# Design review: a minibinder against a FeoA-like domain

Target, ferrous iron transporter FeoA-like domain-containing protein from Acidobacteriota bacterium (possibly one domain of it): MVHENEITEAEQEILERLWQHEVEGWPLPAGAESEVVELGLQAKGWVKGDGPKLSAAGLEVARRAIRRHRLAERLLADLMGVEQEQAEEHACVLEHSLVEGLAEKVCTFLGHPRVCPHGHPIPEGPCCKKAVASVEAVISPLDHMRPGEEGLIAYLATPQNGDLQKFLSMGIHPGDPIVLVRKTPSVVFRCGHSQFAVDRELATQVYVRRHG

Starting binder, the first current lead: MRKRRNDDSPYIMFDDEDDDDRRIFEAMLEGLIDFLRDDDDEVDDDDVRRFIMTLERVFRELALQR

Computed backbone of the complex, before any changes:
């Protein structure tokens, strides 16, 4: 596993631009060929030949960098209310400290988002495959709990839109205690002094750390 | 969130929505921080602490811009 602390910000930036060029069809930025040479990316095994074409290893490193960048943008938009233009300025700061394991936790917290605020795909990570293949025993979506079961809201998973205003307008916050009351005909739960009835689609977006 | 405040004004020129929005984002940030601090042997404690410090710094910078 490539450790993110071993990649400089300059290396991350050029690898992301090469990914965007090769995978998403964006124009190659001026000076990219010089930068590949100056940073020694061929010697690191990330670039092929004398052109700025990613090797298999380089593609994987670039994929992880793009994933971290786009998760950081999504985090800024969803949790900090940052508009698209401002997100880019701060995403780089967060991205550098968002090491692989933390990237997986952030992705889980945000509900495995499929797109960044700019509409570009967020490359899949290991946590995304686990979410499809199995349910973790400690943290689960509200609609997978049993009636009478209680826990603490761990995070609000809002795939694809990041609109947290619905949950926040209901007074539902991470860290709040929650109790599932019943699942038919709609999902009914208590949070604080309130009882809510929601459809299953919305209930799957509330992840609960069960007492267990 | 997009509004600019007059730092020297003796009066609040913005409505209560800015304070409510800030509280919402603070709660979400706190929830994320609690989630990240949860015991997890897969992530180095120093890495967690550095990311949280960066998050808090970015949040403060963004809050001051509002």
């Amino acid at each position: 596993m490539v450790h993110e602390n071993e990649i400089t910000e300059a290396e991350q930036e050029i690898l992301e631009r090469l990914w965007q060029h090769e995978v998403e069809g964006w124009p190659l930025p001026a000076g990219a060929e010089s930068e590949v040479v100056e940073l020694g990316l061929q010697a690191k095994g990330w670039v092929k030949g004398d052109g700025p074409k990613l090797s298999a290893a380089g593609l994987e490193v670039a994929r992880r960098a793009i994933r971290r960048h786009r998760l950081a943008e999504r985090l800024l938009a969803d949790l900090m209310g940052v508009e698209q233009e401002q997100a880019e300025e701060h995403a780089c700061v967060l991205e550098h400290s968002l090491v692989e394991g933390l990237a997986e936790k952030v992705c889980t917290f945000l509900g495995h988002p499929r797109v960044c605020p700019h509409g570009h795909p967020i490359p899949e990570g290991p946590c995304c495959k686990k979410a499809v293949a199995s349910v973790e025993a400690v943290i689960s979506p509200l609609d997978h709990m049993r009636p009478g079961e209680e826990g603490l809201i761990a995070y609000l998973a809002t795939p694809q839109n990041g609109d947290l205003q619905k949950f926040l307008s209901m007074g539902i916050h991470p860290g709040d205690p929650i109790v599932l009351v019943r699942k038919t005909p709609s999902v009914v739960f208590r949070c604080g002094h309130s009882q809510f009835a929601v459809d299953r689609e919305l209930a799957t977006q509330v992840y609960v750390r069960r007492h267990g | 969130m997009r509004k600019r405040r007059n730092d020297d004004s003796p009066y609040i020129m913005f409505d209560d929505e800015d304070d409510d929005d800030r509280r919402i984002f603070e709660a979400m940030l706190e929830g994320l921080i609690d989630f990240l601090r949860d015991d997890d042997d897969e992530v180095d404690d120093d890495d967690v602490r550095r990311f949280i410090m960066t998050l808090e710094r970015v949040f403060r910078e963004l809050a001051l811009q509002r």

Everything said here about structure and binding was computed by modelling; none of it was measured.

## 1. Phe25His/Phe51Met

The first trial swapped Phe25, on the binder's first helix, for His and Phe51, on its second helix, for Met. Predicted binding was unchanged, so the starting design remained the current lead. Phe25 had touched target Leu79, Met80 and Gly81; His25 kept the first two and added a side-chain hydrogen bond to the backbone of Met80. Phe51 had sat among target Leu94, Ser97, Leu98, Leu102 and Val106, and the slimmer Met51 held only Ser97, Leu98 and Leu102. The new hydrogen bond may have offset the lost contact, though the pair was not separated.

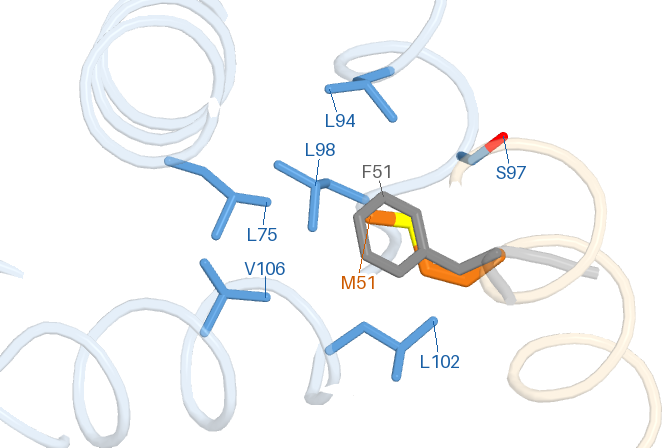
Close-up of Phe51Met, with the old side chain in gray, the new one in orange and target residues Leu75, Leu94, Ser97, Leu98, Leu102 and Val106 in blue. Only one of the repeated predictions is pictured each time, with dashes for its possible hydrogen bonds; only those that persist from model to model count as bonds in the text.

## 2. Arg2Met/Asp40Pro

Next came Arg2Met, in the binder's N-terminal tail, with Asp40Pro, in the loop between the helices. The double swap was predicted to bind about as well as the current lead, which stayed in place. Residue 2 had no steady target contact before or after. Asp40 had formed a salt bridge with target Lys105, which uncharged Pro40 could not make, but the binder shifted and its Glu42 formed one with Lys105 instead. That replacement of one acid by another probably helps explain the level result.

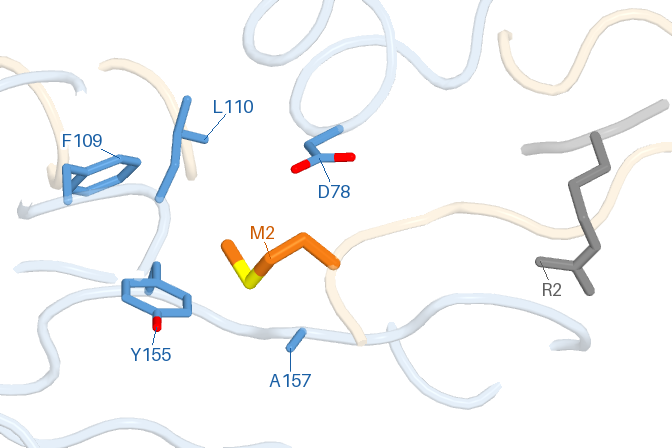
Close-up of Arg2Met, with the old binder laid onto the new pose and target residues Asp78, Phe109, Leu110, Tyr155 and Ala157 drawn.

## 3. Leu55Met

Leu55, on the second helix, was swapped for Met. No change in binding was predicted, and the current lead was kept. Both side chains rested against target Leu94. Elsewhere the binder moved a little, and its Phe35 lost touch with target Ile139. Leu and Met are both nonpolar and similar in size, which likely explains why this greasy spot accepted either.

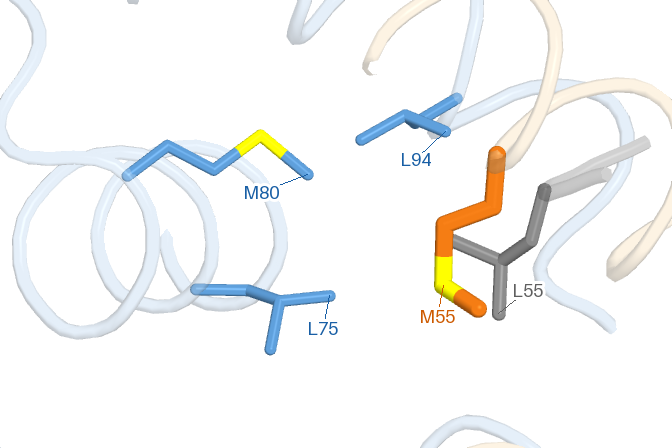
Close-up of Leu55Met, with target residues Leu75, Met80 and Leu94 drawn.

## 4. Val43Lys/Val58Phe

This trial paired Val43Lys, in the loop between the helices, with Val58Phe, on the second helix. The result is expected to be a much weaker binder, and the current lead stood. Val43 had touched target Gly101 and Leu102; Lys43 had no steady contact. Val58 had sat against target His90 and Leu94, while the larger Phe58 kept His90, reached Met80 and lost Leu94. A charged side chain is a poor replacement for a nonpolar one beside Leu102, which may have contributed, but the trial cannot divide the loss between the two swaps.

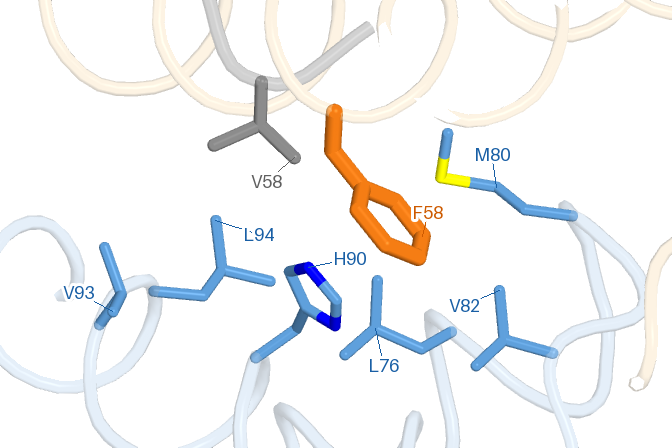
Close-up of Val58Phe, with target residues Leu76, Met80, Val82, His90, Val93 and Leu94 drawn.

## 5. Asp38Glu

Asp38, in the loop just after the first helix, was swapped for Glu. This is predicted to improve binding plainly, and the Glu38 design became the current lead. Asp38 had formed a salt bridge with target Arg209. Glu38 kept it, and its backbone also hydrogen-bonded to target Lys105. Glu carries the same negative charge on a longer side chain, which may suit the reach to Arg209 better. Small changes elsewhere, including new contacts from binder Leu29 to Met80 and Leu55 to Leu75, may also have played a part.

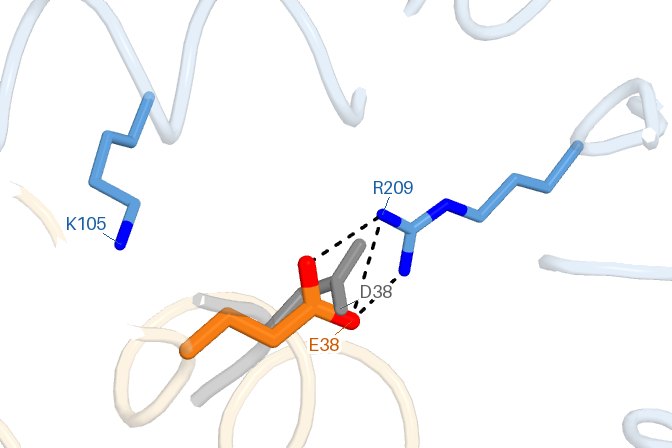
Close-up of Asp38Glu, with target residues Lys105 and Arg209 drawn.

## 6. Leu29Tyr/Val48Leu

Leu29, on the first helix, became Tyr, and Val48, near the start of the second, became Leu. The pair is predicted to bind worse than the current lead, which was retained. Leu29 had touched target Met80, and Tyr29 had no steady contact. Residue 48 grazed target Leu102 both before and after. Binder Asp21 also lost its contacts with target Leu164 and Gln165. The bulkier, more polar Tyr may have fitted poorly beside Met80, but the two swaps were not tested apart.

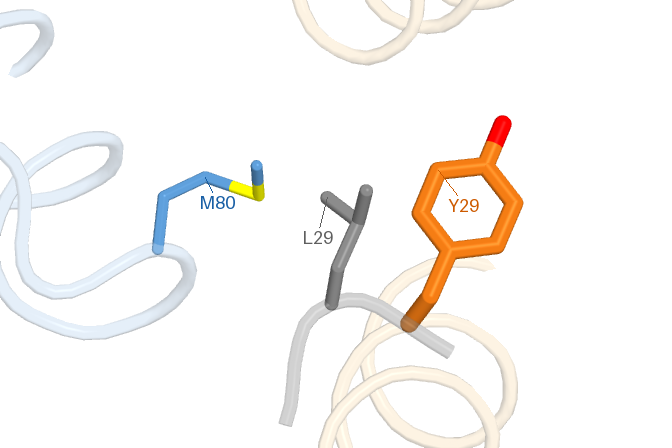
Close-up of Leu29Tyr, with target residue Met80 drawn.

## 7. Arg66His

Arg66, the binder's last residue, was swapped for His. Predicted binding was unchanged, and the current lead carried on. In that lead Arg66 made only marginal contact with target Met80 and Gly81, and His66 made none that lasted. With so little contact to lose, a flat result is unsurprising.

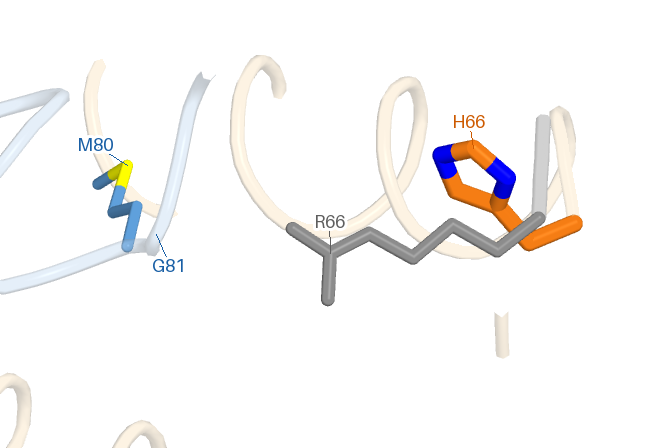
Close-up of Arg66His, with target residues Met80 and Gly81 drawn.

## 8. Leu36Tyr

Leu36, near the end of the first helix, was swapped for Tyr. A large predicted loss followed, and the current lead was kept. Leu36 had touched target Lys105 and hydrogen-bonded to it through its own backbone. Tyr36 still touched Lys105 but without that hydrogen bond. The binder also shifted, costing Asp21 its contacts with target Leu164 and Gln165, and Ile24 its contact with His173. The extra bulk of Tyr probably could not be housed without moving the binder.

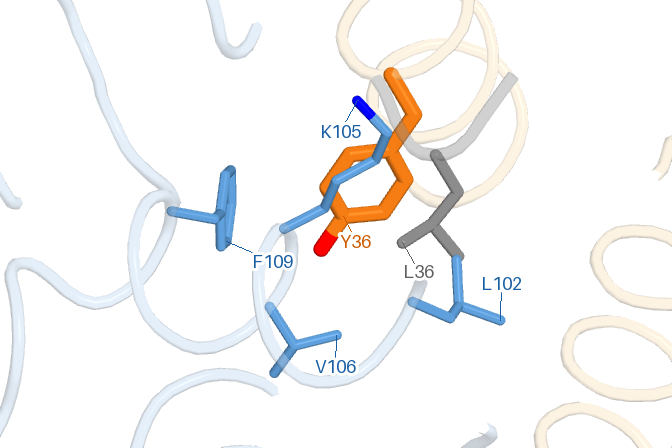
Close-up of Leu36Tyr, with target residues Leu102, Lys105, Val106 and Phe109 drawn.

## 9. Arg66Met

The C-terminal Arg66 was swapped again, this time for Met. The model predicted neither gain nor loss, so the current lead did not change. Arg66's slight contact with target Met80 and Gly81 disappeared, as it had with His. Charged, aromatic and flexible nonpolar side chains all came out level here, which suggests that this end of the binder contributes little.

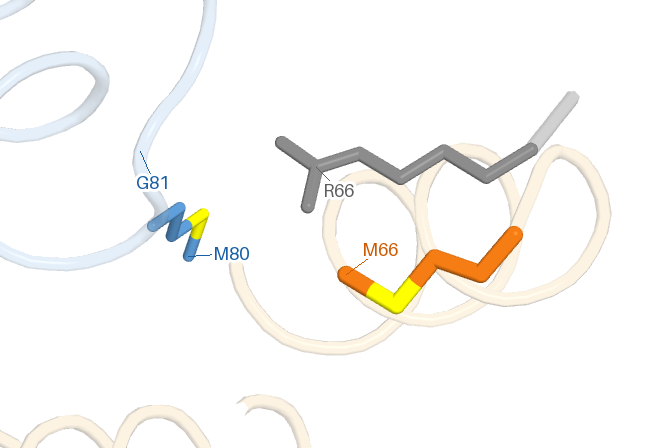
Close-up of Arg66Met, with target residues Met80 and Gly81 drawn.

## 10. Leu32Gln

Leu32, in the middle of the first helix, was swapped for Gln. The variant is expected to be a far weaker binder, and the current lead stayed. Leu32 had rested among target Leu75, Leu79 and Phe109. Gln32 left all three; in a shifted pose it touched Tyr155 and Pro174 instead, and its side chain hydrogen-bonded to the backbone of Leu156. A polar side chain is a poor match for that nonpolar cluster, and the new hydrogen bond apparently did not make up for leaving it.

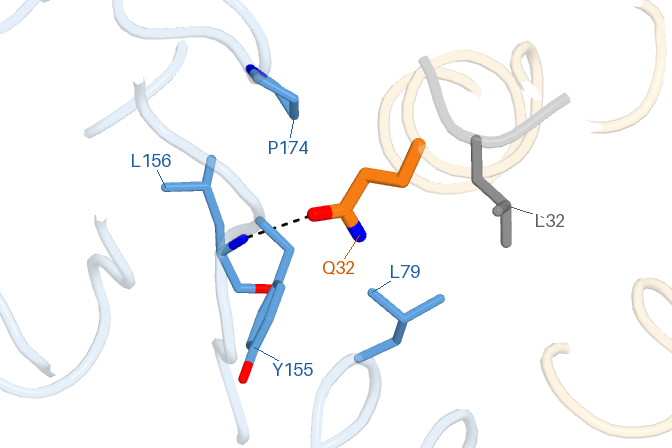
Close-up of Leu32Gln, with the old binder laid onto the new pose and target residues Leu79, Tyr155, Leu156 and Pro174 drawn.

## 11. Gly31Gln

Gly31, next to Leu32 on the first helix, was swapped for Gln. Predicted binding held level, and the current lead was retained. Gly31 had only brushed target Phe109, whereas Gln31 made fuller contact with Phe109 and Ala154. Binder Asp21 lost its contact with target Leu164. There was evidently room for a larger side chain, but the added contact brought no predicted benefit; the contacts do not clearly say why.

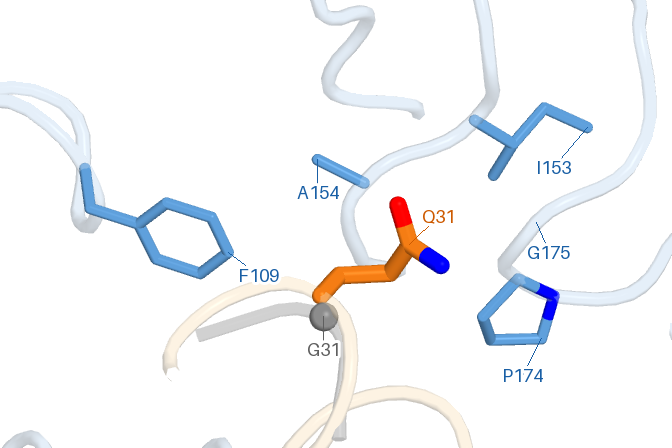
Close-up of Gly31Gln, with target residues Phe109, Ile153, Ala154, Pro174 and Gly175 drawn.

## 12. Ile24Val/Glu38Ile

Ile24, on the first helix, became Val, and Glu38, in the loop after it, became Ile. Together they are predicted to impair binding, so the current lead held. Ile24 had touched target Leu164, Leu168, His173 and Pro174; the smaller Val24 kept only Leu168. Ile38 retained the backbone hydrogen bond to target Lys105 but lost the salt bridge with Arg209, since it has no charge. Either loss could have mattered, and the trial does not rank them.

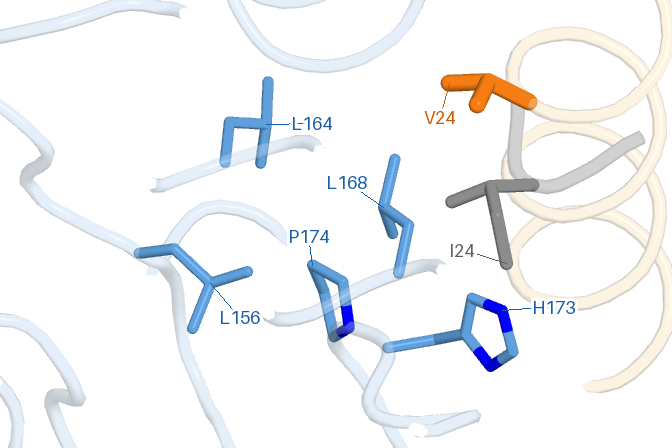
Close-up of Ile24Val, with target residues Leu156, Leu164, Leu168, His173 and Pro174 drawn.

## 13. Glu17Asn

Glu17, near the start of the first helix, was swapped for Asn. It is predicted to bind about equally well, and the current lead was unchanged. Glu17 had touched target Gln165, a contact that the shorter Asn17 did not keep. Binder Leu29 also lost its contact with target Met80. Neither contact appears to have carried much weight.

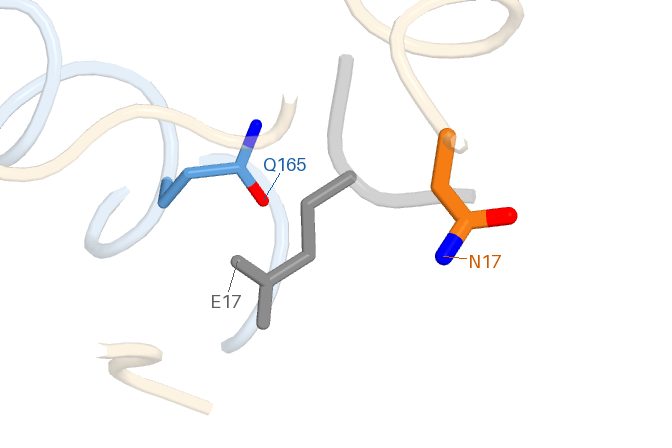
Close-up of Glu17Asn, with target residue Gln165 drawn.

## 14. Phe25Tyr/Thr54Ile

Phe25, on the first helix, became Tyr, and Thr54, on the second, became Ile. No shift in binding was predicted, and the current lead remained. Tyr25 kept every contact of Phe25, with target Leu79, Met80, Gly81 and Leu164. Thr54 had touched target Val93 and Leu94, and Ile54 kept only Leu94. Tyr retains the aromatic ring of Phe, which probably explains its easy fit.

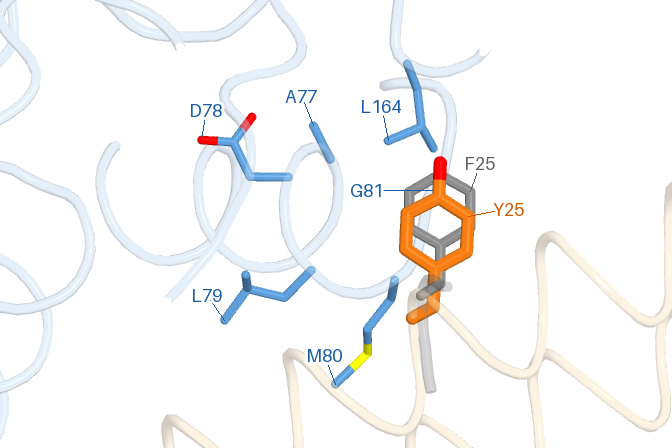
Close-up of Phe25Tyr, with target residues Ala77, Asp78, Leu79, Met80, Gly81 and Leu164 drawn.

## 15. Ala27Glu/Glu38Lys

Ala27, on the first helix, became Glu, and Glu38 became Lys. Predicted binding was reduced, and the current lead was kept. Ala27 had touched target Pro174, and Glu27 had no steady contact. Lys38 kept the backbone hydrogen bond to target Lys105 but lost the salt bridge with Arg209. Placing a positive charge near Arg209 is probably unfavorable, although Ala27Glu may share the blame. The binder also shifted, and its Ile24 lost contact with His173 and Pro174.

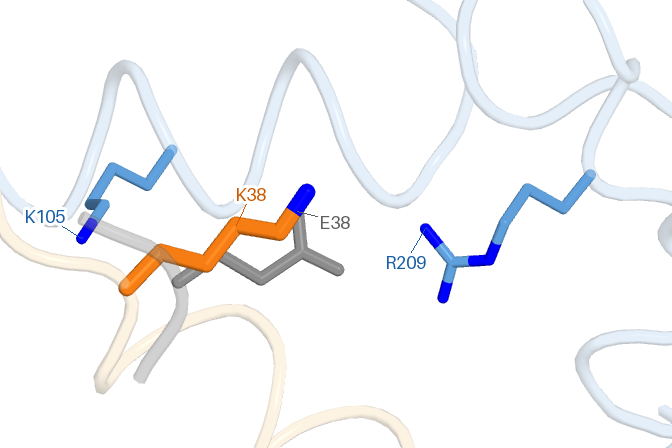
Close-up of Glu38Lys, with target residues Lys105 and Arg209 drawn.

## 16. Met28Asn/Gly31Asn

Two first-helix residues, Met28 and Gly31, both became Asn. The pair brought a plain predicted gain and became the current lead, with Glu38 retained. Met28 had touched target Leu79, Tyr155, Leu156 and Pro174. Asn28 kept Leu79 and Tyr155, and its side chain hydrogen-bonded to the backbone of Leu79 and Leu156. Asn31 rested on target Phe109, and its side chain hydrogen-bonded to the backbone of Ile153 and Ala154. These polar side chains may have helped by pairing with polar backbone, but the share owed to each is unknown.

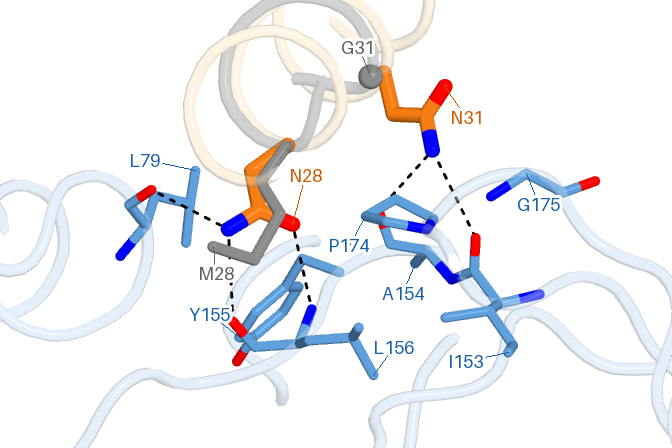
Close-up of Met28Asn and Gly31Asn, with target residues Leu79, Ile153, Ala154, Tyr155, Leu156, Pro174 and Gly175 drawn.

## 17. Phe25Tyr/Thr54Leu

Phe25Tyr was tried on the new lead, now alongside Thr54Leu. Predicted binding was unchanged, and the current lead stayed. Tyr25 again matched Phe25, touching target Met80, Gly81, Thr158 and Leu164. Leu54 kept Thr54's contacts with Val93 and Leu94, while binder Leu55 lost its contact with Met80. The preserved ring and preserved contacts fit a level result.

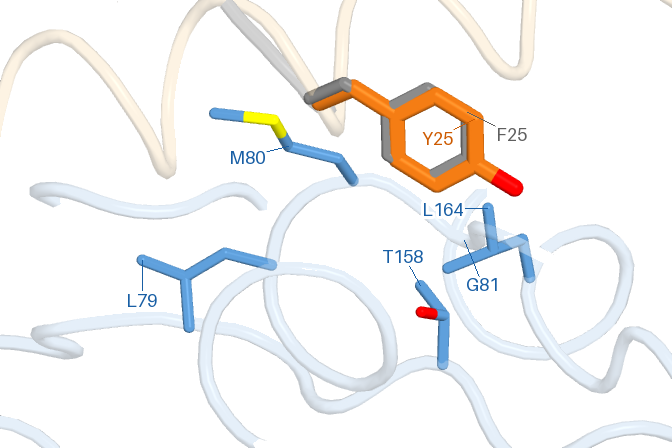
Close-up of Phe25Tyr, with target residues Leu79, Met80, Gly81, Thr158 and Leu164 drawn.

## 18. Phe25Leu/Asn28Lys

Phe25 became Leu, and Asn28 became Lys. The double swap is expected to be a weaker binder, leaving the current lead in place. Leu25 kept only target Met80, losing Gly81, Thr158 and Leu164. Lys28 still touched Leu79, but its side chain hydrogen-bonded to the backbone of Asp78 instead of Leu79 and Leu156. Leu has no aromatic ring and is smaller than Phe, which may explain the lost contacts; how much each swap cost is unresolved.

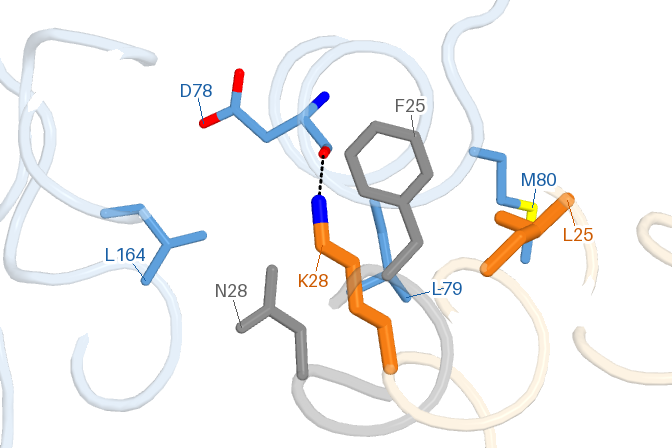
Close-up of Phe25Leu and Asn28Lys, with the old binder laid onto the new pose and target residues Asp78, Leu79, Met80 and Leu164 drawn.

## The overall best

The best design overall was the one from trial 16, carrying Asp38Glu, Met28Asn and Gly31Asn. It is predicted to bind better than the starting design.

Best binder: MRKRRNDDSPYIMFDDEDDDDRRIFEANLENLIDFLREDDDEVDDDDVRRFIMTLERVFRELALQR

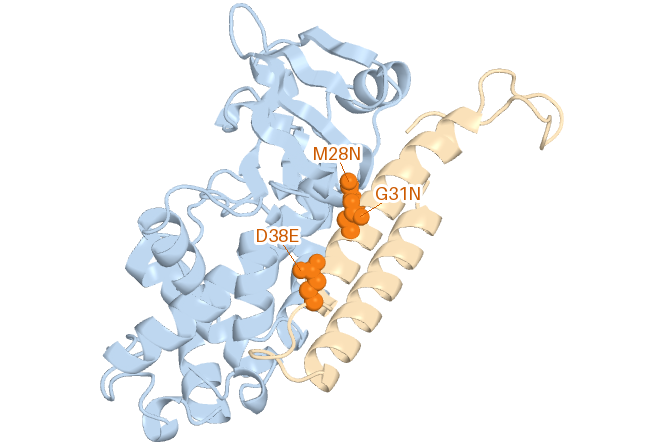
The whole final complex, with the target in pale blue, the binder in pale orange and the side chains that differ from the start as orange spheres.

## What this target wants from a binder

The predictions favor a nonpolar core on the binder's first helix. Leu32, against target Leu75, Leu79 and Phe109, and Leu36, beside Lys105, gave the clearest warnings: polar Gln at 32 and bulky Tyr at 36 were each costly alone. Ile24 is worth keeping for its broad nonpolar contact, though Val was tried only in a pair. At 25, an aromatic ring looks safest: Tyr and His were tolerated, while Leu appeared in a weaker pair.

Position 38 favors an acid facing target Arg209, with Glu ahead of Asp. Ile and Lys both lost the salt bridge, in pairs that fared worse. At 28 and 31, the predictions favor Asn at both, where the side chains can hydrogen-bond to target backbone. Their separate value is unknown; Gln at 31 was neutral, and Lys at 28 came in a weaker pair.

The second helix mainly needs nonpolar contact around target Leu94, Leu98 and Leu102. It was fairly forgiving: Met was tolerated at 55 and, in a pair, at 51, as were Ile and Leu at 54. Val43 and Val58 are better left alone until their swaps are tested separately, and the same caution applies to Leu29, Val48 and Ala27. Positions 2, 17, 40 and 66 tolerated the swaps tried, so they offer freedom but little sign of predicted gain.